Variants of a minibinder against urease subunit gamma/beta

A loop histidine, touched by three side chains of the starting binder, was the most distinctive residue of this site on urease subunit gamma/beta from Pseudomonadota. The binder was an 83-residue miniprotein. All structures were computed, so every effect on binding is a prediction and not a measurement.

Target sequence: MLLTPTELERLTLYTAAELSRKRRGKGLRLNFPEASALIADEILEGAREGRSVAELIGFGSTILNTDDVMPGVADLLPVLQVEGTFPDGTKLVTVHQPIRPGKLPLAVMPTPGEILSPNSDIQLNNGRPIATLRAINTGDRPVQIGSHYHFFEVNKALDFPRETAFGMHLDIPAGTAVRFEPGELREVQLVQFGGTGDIHGFSGLTNGNLHDPACKRAALERARAQHFKGA

Starting binder: MIKKIERFDFNDPELLDDPDDGAGHVAEAVLYDEDGEEIDIVHVFYNKKTKKYQMLGEYNGYDYIGVADSIEEAIEKIKKYYS

The two are predicted to dock like this:
Amino acid sequence: MLLTPTELERLTLYTAAELSRKRRGKGLRLNFPEASALIADEILEGAREGRSVAELIGFGSTILNTDDVMPGVADLLPVLQVEGTFPDGTKLVTVHQPIRPGKLPLAVMPTPGEILSPNSDIQLNNGRPIATLRAINTGDRPVQIGSHYHFFEVNKALDFPRETAFGMHLDIPAGTAVRFEPGELREVQLVQFGGTGDIHGFSGLTNGNLHDPACKRAALERARAQHFKGA
Amino acid sequence: MIKKIERFDFNDPELLDDPDDGAGHVAEAVLYDEDGEEIDIVHVFYNKKTKKYQMLGEYNGYDYIGVADSIEEAIEKIKKYYS
């Protein structure tokens, strides 16, 4: 059976969401990736069912609340954007604050049941922010980007919301790469660098720590001065 | 602490494709503790323009370890970083 890349991505999201539903059904509070996947899947299923964007925006904020997630997860997800296929075309569903306050005060966390996953605290701290963006190669030569490369600093001919990529690399297996042919538009998923957050080398735009706001501002200024598209 | 390092070499740096924004993935070092548990995988990437080897630790999201002038130097720096 051959699936298109879009069909494969949809099934991957569904699989992640099913795992999240299983964990929620066991009484586990969801971490950031689990909550994100579950909400996104529900929105995309609603689109397939023929619900409107307006309905899904409202629906998207009712799926999970702070009772359903680990402490701080709601704050990590201030906006969720999901691109869905509707009967009349592809449309973007944007849900602000999709995880609303629940009935339980956050101060009651962690309960014994909520601590039953001490590894979740570690993984929650390692649940590095992700981003999805579209990049187009505006140049006349192919561009190949390795898994480890600071995406903010990629070839200046790649046009995308470059600030969004600050401190991030491709979310692909280590040692692999994504190739952009001339004129090609591709959607990629990025994940934030871990560890100390030190970023050095690459195109020389950063050479600093990703958690330092002054470093980010200086990197943006350098990218703009050197005409990196999307900066 | 590191008890054993298992090194794997992949690509000849001289034969790497033209990686506009990708230093070639040329080696990795799998690090084990005294109990045989894998504690990290350190990836070594070669940049043809600078002729430097960059080392990033996988288990901490490509944690920056440093740069080296050879794979042999990279291995020594990895040992030091995890000592």
């Amino acid at each position: 059976m051959l699936l298109t890349p879009t069909e494969l991505e949809r099934l991957t999201l569904y699989t992640a969401a099913e795992l999240s539903r299983k964990r929620r059904g066991k009484g586990l509070r969801l971490n950031f990736p689990e909550a994100s996947a579950l909400i996104a899947d529900e929105i995309l299923e609603g689109a397939r069912e023929g619900r409107s964007v307006a309905e899904l925006i409202g629906f998207g904020s009712t799926i999970l609340n702070t009772d359903d997630v680990m402490p701080g997860v709601a704050d990590l997800l201030p906006v969720l954007q999901v691109e869905g296929t509707f009967p009349d075309g592809t449309k973007l569903v944007t849900v602000h604050q999709p995880i609303r306050p629940g009935k339980l005060p956050l101060a009651v966390m962690p309960t014994p049941g909520e601590i039953l996953s001490p590894n979740s605290d570690i993984q929650l701290n390692n649940g590095r922010p992700i981003a999805t963006l579209r990049a187009i190669n505006t140049g006349d030569r192919p561009v190949q980007i390795g898994s480890h490369y600071h995406f903010f600093e990629v070839n200046k001919a790649l046009d995308f919301p470059r600030e969004t990529a600050f401190g991030m690399h491709l979310d692909i297996p280590a040692g692999t790469a994504v190739r952009f042919e001339p004129g090609e538009l591709r959607e990629v998923q990025l994940v934030q660098f871990g560890g100390t957050g030190d970023i050095h080398g690459f195109s020389g735009l950063t050479n600093g720590n990703l958690h330092d706001p002054a470093c980010k501002r200086a990197a943006l200024e350098r990218a703009r001065a050197q005409h990196f598209k999307g900066a | 602490m590191i008890k054993k390092i298992e090194r794997f070499d992949f690509n000849d740096p001289e034969l790497l494709d033209d990686p506009d924004d990708g230093a070639g993935h040329v080696a990795e070092a799998v690090l084990y503790d005294e109990d045989g548990e894998e504690i990290d995988i350190v990836h070594v990437f070669y940049n043809k323009k600078t002729k430097k080897y960059q080392m990033l630790g996988e288990y901490n999201g490509y944690d920056y370890i440093g740069v080296a002038d050879s794979i042999e130097e990279a291995i020594e720096k990895i040992k030091k970083y995890y000592s």

That histidine, target H148, lay against binder F45, L56 and Y62, while binder residues 60 to 64 ran alongside the target loop spanning F193 to H200. Each round mutated the parent, meaning the best design up to that point.

1. The first round tested D21H/F45W. Binder D21, in a loop, formed main-chain hydrogen bonds with target Q144 and G146, bonded to the N155 backbone and rested against Y149, V154 and N155. Binder F45, on strand 3, touched target H148. Compared with the parent, the pair was predicted to reduce affinity greatly. No reliable pose emerged; the larger rings may have crowded the interface, but neither was tested alone.

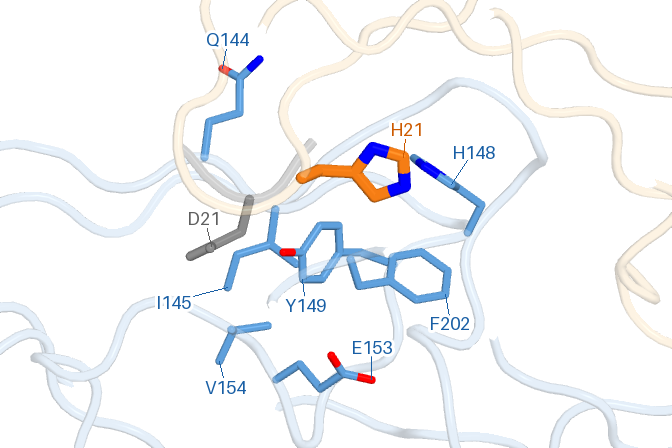
D21H overlaid on the parent's pose near target Q144, Y149 and V154, with the old side chain gray, the new one orange and target residues blue. Throughout, dashed lines are the polar contacts of just the one model drawn; the text goes by what most predictions agree on, which may be fewer bonds.

2. F45A/Y62A removed two aromatic rings from beside target H148. Binder Y62, on strand 5, had also hydrogen-bonded to target S147 and packed against S147, H169, A174 and F193. The prediction classed the mutant as strongly affinity-reducing. The binder could not be placed with confidence, plausibly because two methyl groups could not cover the surface the rings had buried.

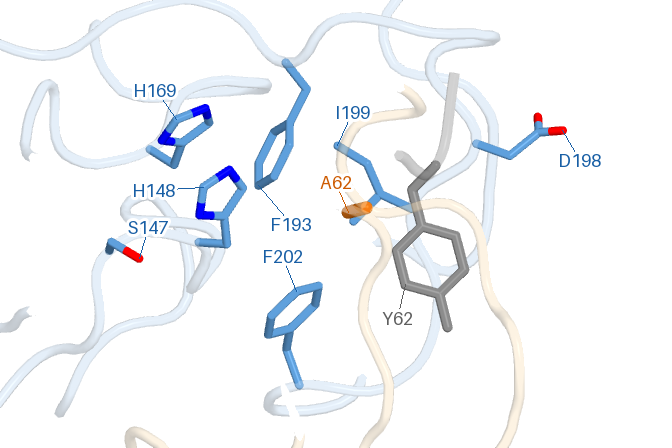
Y62A among target S147, H148, H169 and F193.

3. The binder was altered by E58F/Y62F. Its loop residue E58 had only grazed target A174, whereas Y62 supplied the hydrogen bond to target S147. The modelled grip loosened sharply, with no dependable pose. Phenylalanine keeps the ring of tyrosine but lacks its hydroxyl, so the lost bond may have mattered, as may the new bulk at position 58.

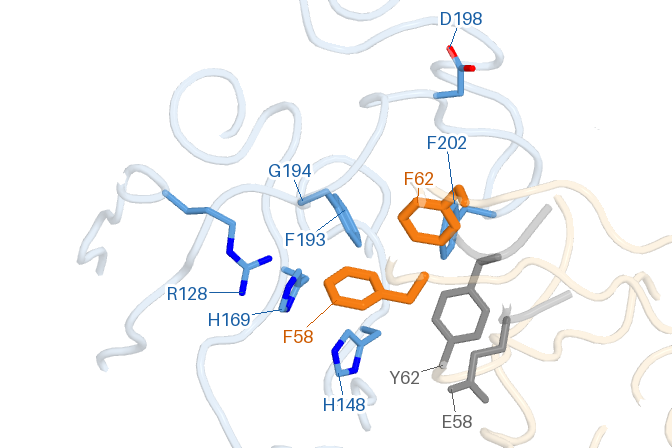
E58F/Y62F with target H148, H169 and F193.

4. F45Y/Y64T added a hydroxyl to the ring beside target H148 and shortened a strand 5 residue that lay against target D198 and H200. Predicted binding weakened relative to the parent, and the pose was uncertain. Threonine suits a strand but probably could not reach as far across the target loop as tyrosine.

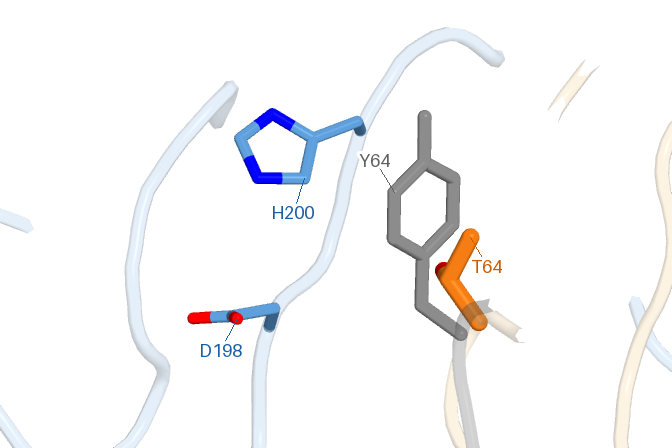
Y64T overlaid on the parent's pose beside target D198 and H200.

5. D20M/Y62V replaced a loop aspartate that skimmed target P142, V143, Q144 and N155, together with the tyrosine bonded to target S147. The mutations were expected to lower affinity substantially. No trustworthy complex was obtained. Short, branched valine offers neither a ring nor a hydroxyl, a likely cost that could not be separated from the effect of D20M.

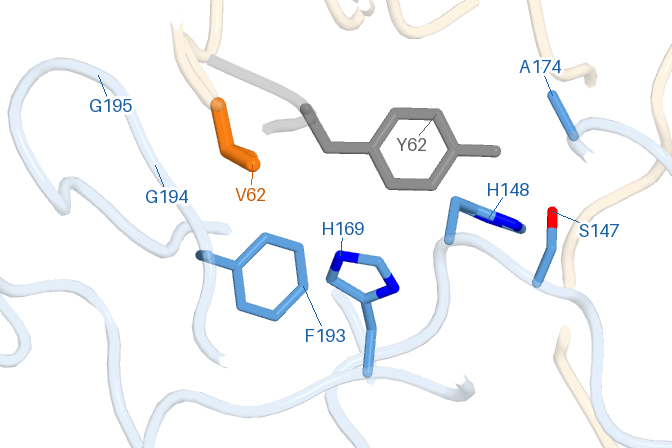
Y62V overlaid on the parent's pose near target S147, H148, A174 and F193.

6. D63Q/Y64F changed neighbours on strand 5. Binder D63 had touched target G195 and hydrogen-bonded to the T196 backbone, while binder Y64 met target D198 and H200. The computed classification was strongly affinity-reducing, and the binding mode was unresolved. The longer glutamine may have fitted the backbone bond poorly, or the tyrosine hydroxyl may have suited its polar surroundings.

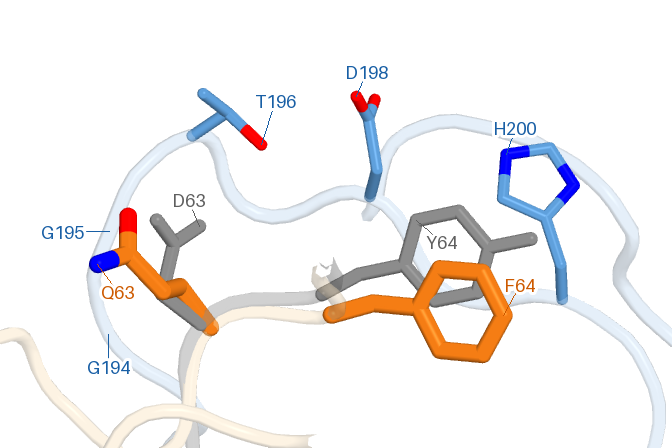
D63Q/Y64F overlaid on the parent's pose along target G195, T196, D198 and H200.

7. The binder next received N60D/Y64T. Its loop residue N60 had shared a main-chain hydrogen bond with target G195, and binder Y64 had covered target D198 and H200. Its predicted hold slackened greatly, leaving no credible pose. Aspartate can make the same main-chain bond, so any cost at position 60 may have come from charge or loop shape, alongside the loss of the ring at 64.

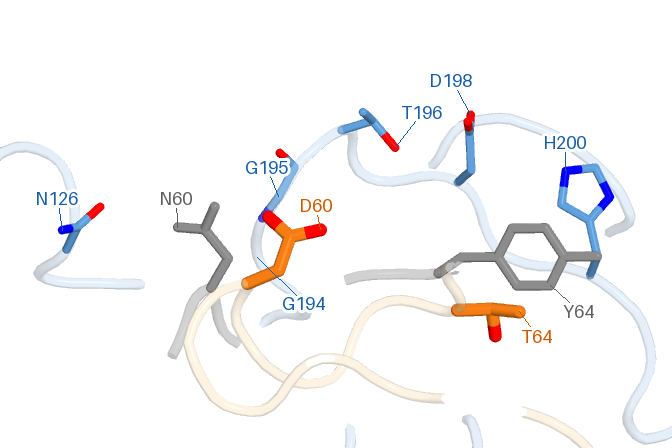
N60D/Y64T overlaid on the parent's pose near target G195, D198 and H200.

8. F45Y/L56F enlarged two residues that rested on target H148, from strands 3 and 4 respectively. Modelled binding was much weaker than the parent's. No new contacts could be assigned reliably, although a rigid ring at position 56 may have overfilled the space beside the histidine.

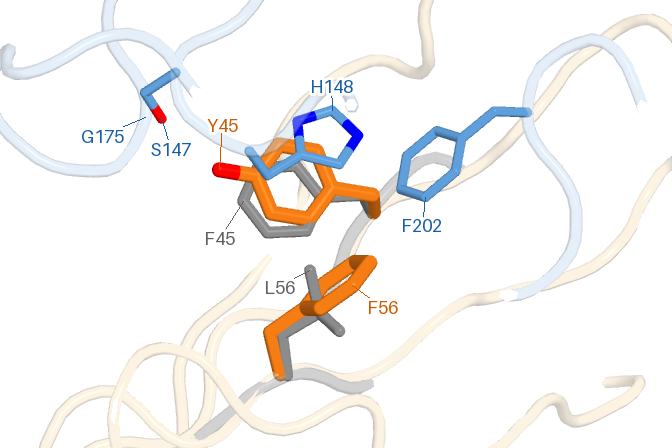
F45Y/L56F overlaid on the parent's pose around target S147, H148 and F202.

9. L56K/E58D replaced the leucine against target H148 and shortened the glutamate near target A174. The pair was predicted to reduce affinity severely, and no convincing pose was found. Burying a lysine charge where leucine had packed would be costly, though E58D may also have contributed. The starting design remained the parent.

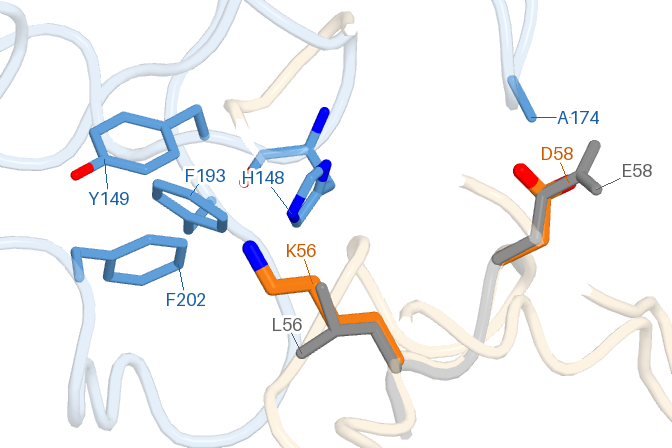
L56K/E58D overlaid on the parent's pose near target H148 and A174.

10. A23E/F45Y changed a strand 2 alanine that scarcely reached target H148 and the phenylalanine packed against that histidine. The mutant was predicted to be strongly affinity-enhancing and became the parent. In a shifted pose, binder E23 hydrogen-bonded to target H148 and the F202 backbone and lay against Y149 and F202, while binder Y45 kept the histidine contact. Binder D21 traded its bond to the target N155 backbone for one from its own backbone to target Y149. Binder E58 settled on target A174, and binder H25 left target G175. A carboxylate is a good hydrogen-bond partner for histidine, so E23 offered a plausible explanation, although it was not isolated from F45Y.

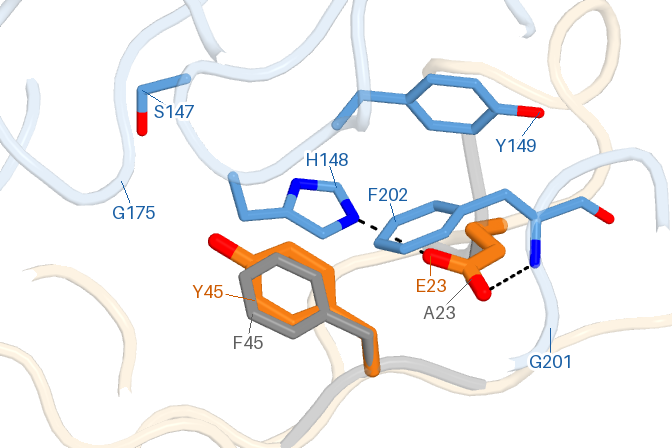
A23E/F45Y with target H148, Y149 and F202, the earlier binder overlaid on the variant's pose.

11. The binder was modified by F8M/F10Y, at two strand 1 positions without persistent target contact. Its computed grip loosened. Neither new residue engaged the target steadily, though the pose moved and binder D63 gained a hydrogen bond to target T196. The contacts did not explain the loss.

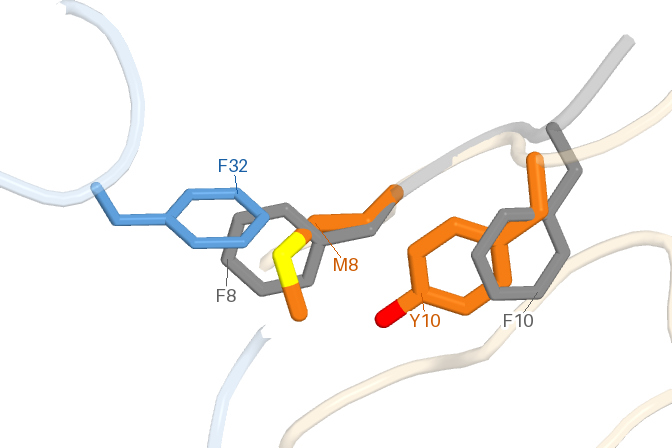
F8M/F10Y with target F32, the earlier binder overlaid on the variant's pose.

12. F10W/D63Y enlarged a phenylalanine with no lasting target contact and replaced the aspartate that touched target G195 and bonded to the T196 backbone. Predicted binding fell far below the parent's. Binder W10 made no steady contact, and Y63 lay on target G194 and G195 without the hydrogen bond. As the pose shifted, binder N60 and G61 lost their main-chain bonds to those glycines, and binder D21 lost its bond to target Y149. Binder Q54 and L56 gained packing on target F202 and F193 respectively, and binder Y62 gained a main-chain bond with target G194. These additions apparently did not offset the disturbed pairing along the loop.

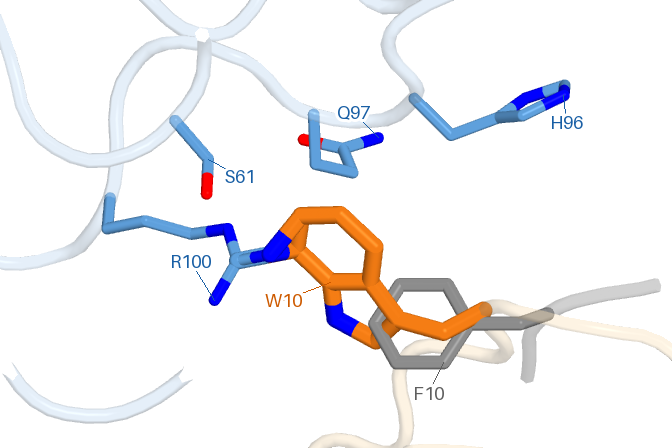
F10W with target S61, H96, Q97 and R100, the earlier binder overlaid on the variant's pose.

13. D21I/Y62S replaced the aspartate that touched target Y149, bonding to it through the main chain, and the tyrosine seated among target S147, H148, H169, A174 and F193. Affinity was expected to drop steeply relative to the parent. The pose was indeterminate. Serine retains a hydroxyl but probably lacked the reach and surface of tyrosine, and isoleucine may have strained the binder loop.

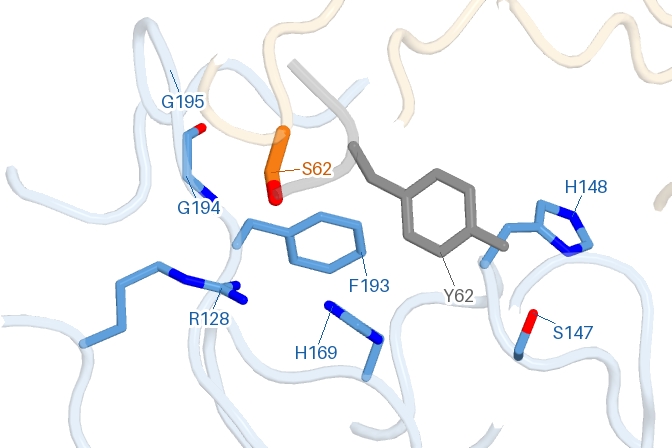
Y62S overlaid on the parent's pose near target S147, H148, H169 and F193.

14. L15P/E58L changed two binder loops, where L15 had no stable target contact and E58 rested on target A174. The modelled result was affinity-enhancing, and both mutations were carried forward. Binder L58 kept the contact with target A174, and binder P15 brushed target Q144. In the shifted pose, binder L16 packed against target Q144 and G146, and binder D17 formed a main-chain bond with that glutamine. Binder D21 released target Y149, and binder E23 no longer lay against target F202. Leucine may have suited the alanine methyl better than glutamate did, and proline may have reshaped its loop, but their contributions were not separated.

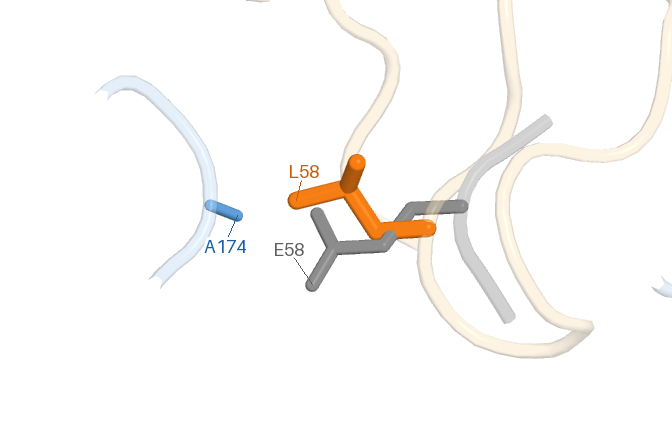
E58L beside target A174.

15. The binder was changed by P15F/Y62S, affecting the proline that grazed target Q144 and the tyrosine bonded to target S147. Its predicted hold became much looser, with no well-defined pose. As in every other variant lacking Y62, disruption of that residue's contacts was a plausible cause, here perhaps compounded by a more flexible loop.

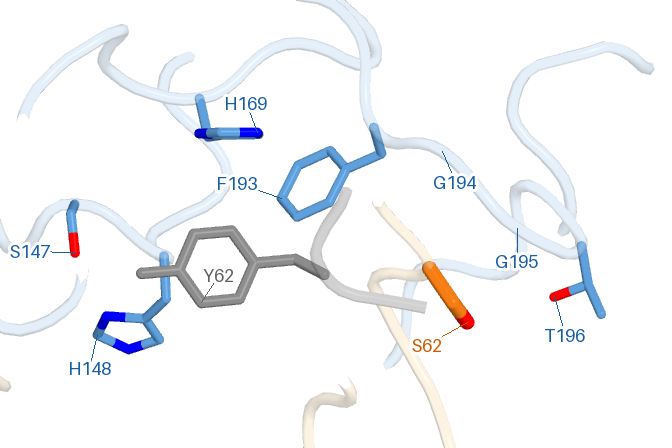
Y62S overlaid on the parent's pose with target S147, H148, F193 and G194.

16. E23I/Y64M replaced the glutamate that bonded to target H148 and lay against H148 and Y149, along with the tyrosine on target D198 and H200. Computed binding was greatly weakened, and the parent was kept. No secure placement was obtained. The isoleucine side chain cannot hydrogen-bond to histidine, and methionine lacks a flat ring and a hydroxyl, so either may have been responsible.

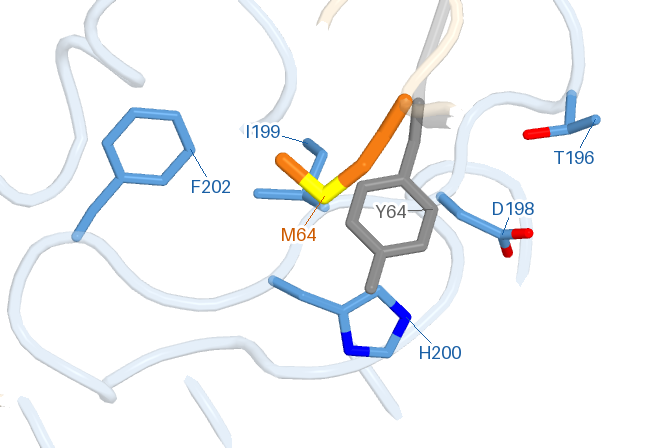
Y64M overlaid on the parent's pose beside target D198 and H200.

The best design was that of round 14, which carried L15P/A23E/F45Y/E58L and was predicted to bind far better than the start.

Final binder: MIKKIERFDFNDPEPLDDPDDGEGHVAEAVLYDEDGEEIDIVHVYYNKKTKKYQMLGLYNGYDYIGVADSIEEAIEKIKKYYS

Its interface was modelled with confidence. Binder D17 occupied much the place first held by D21, touching target I145, Y149, V154 and N155 and hydrogen-bonding to Q144, Y149 and N155. Binder D20 and E37 formed salt bridges with target R141 and K22 respectively, and binder P19 and Y59 lay against target R141 and K26. Binder N47 bonded to the target F202 backbone.

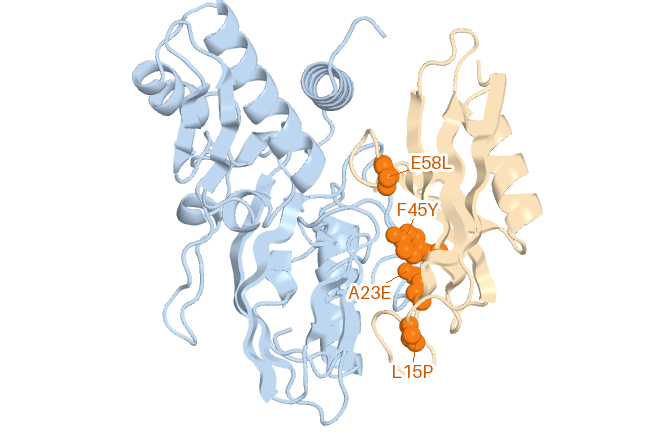
The final complex, with the target pale blue, the binder pale orange and side chains that differ from the start as orange spheres.

Overall, the predictions favored surrounding target H148 with a hydrogen-bonding glutamate at binder position 23, an aromatic ring at 45, leucine at 56 and a tyrosine at 62 that also bonded to target S147. Along the target loop from G194 to H200, they favored main-chain pairing by binder residues 60 and 61, followed by aspartate at 63 and tyrosine at 64. Proline at binder position 15 and leucine at 58 were preferred as a pair, with a loop aspartate reaching target Y149 and N155. Because mutations always came in pairs, these preferences remain inferences. The predictions argued against replacing binder Y62 or Y64, adding bulk or charge at 56, lengthening D63, placing isoleucine at 23, or disturbing the strand 1 phenylalanines.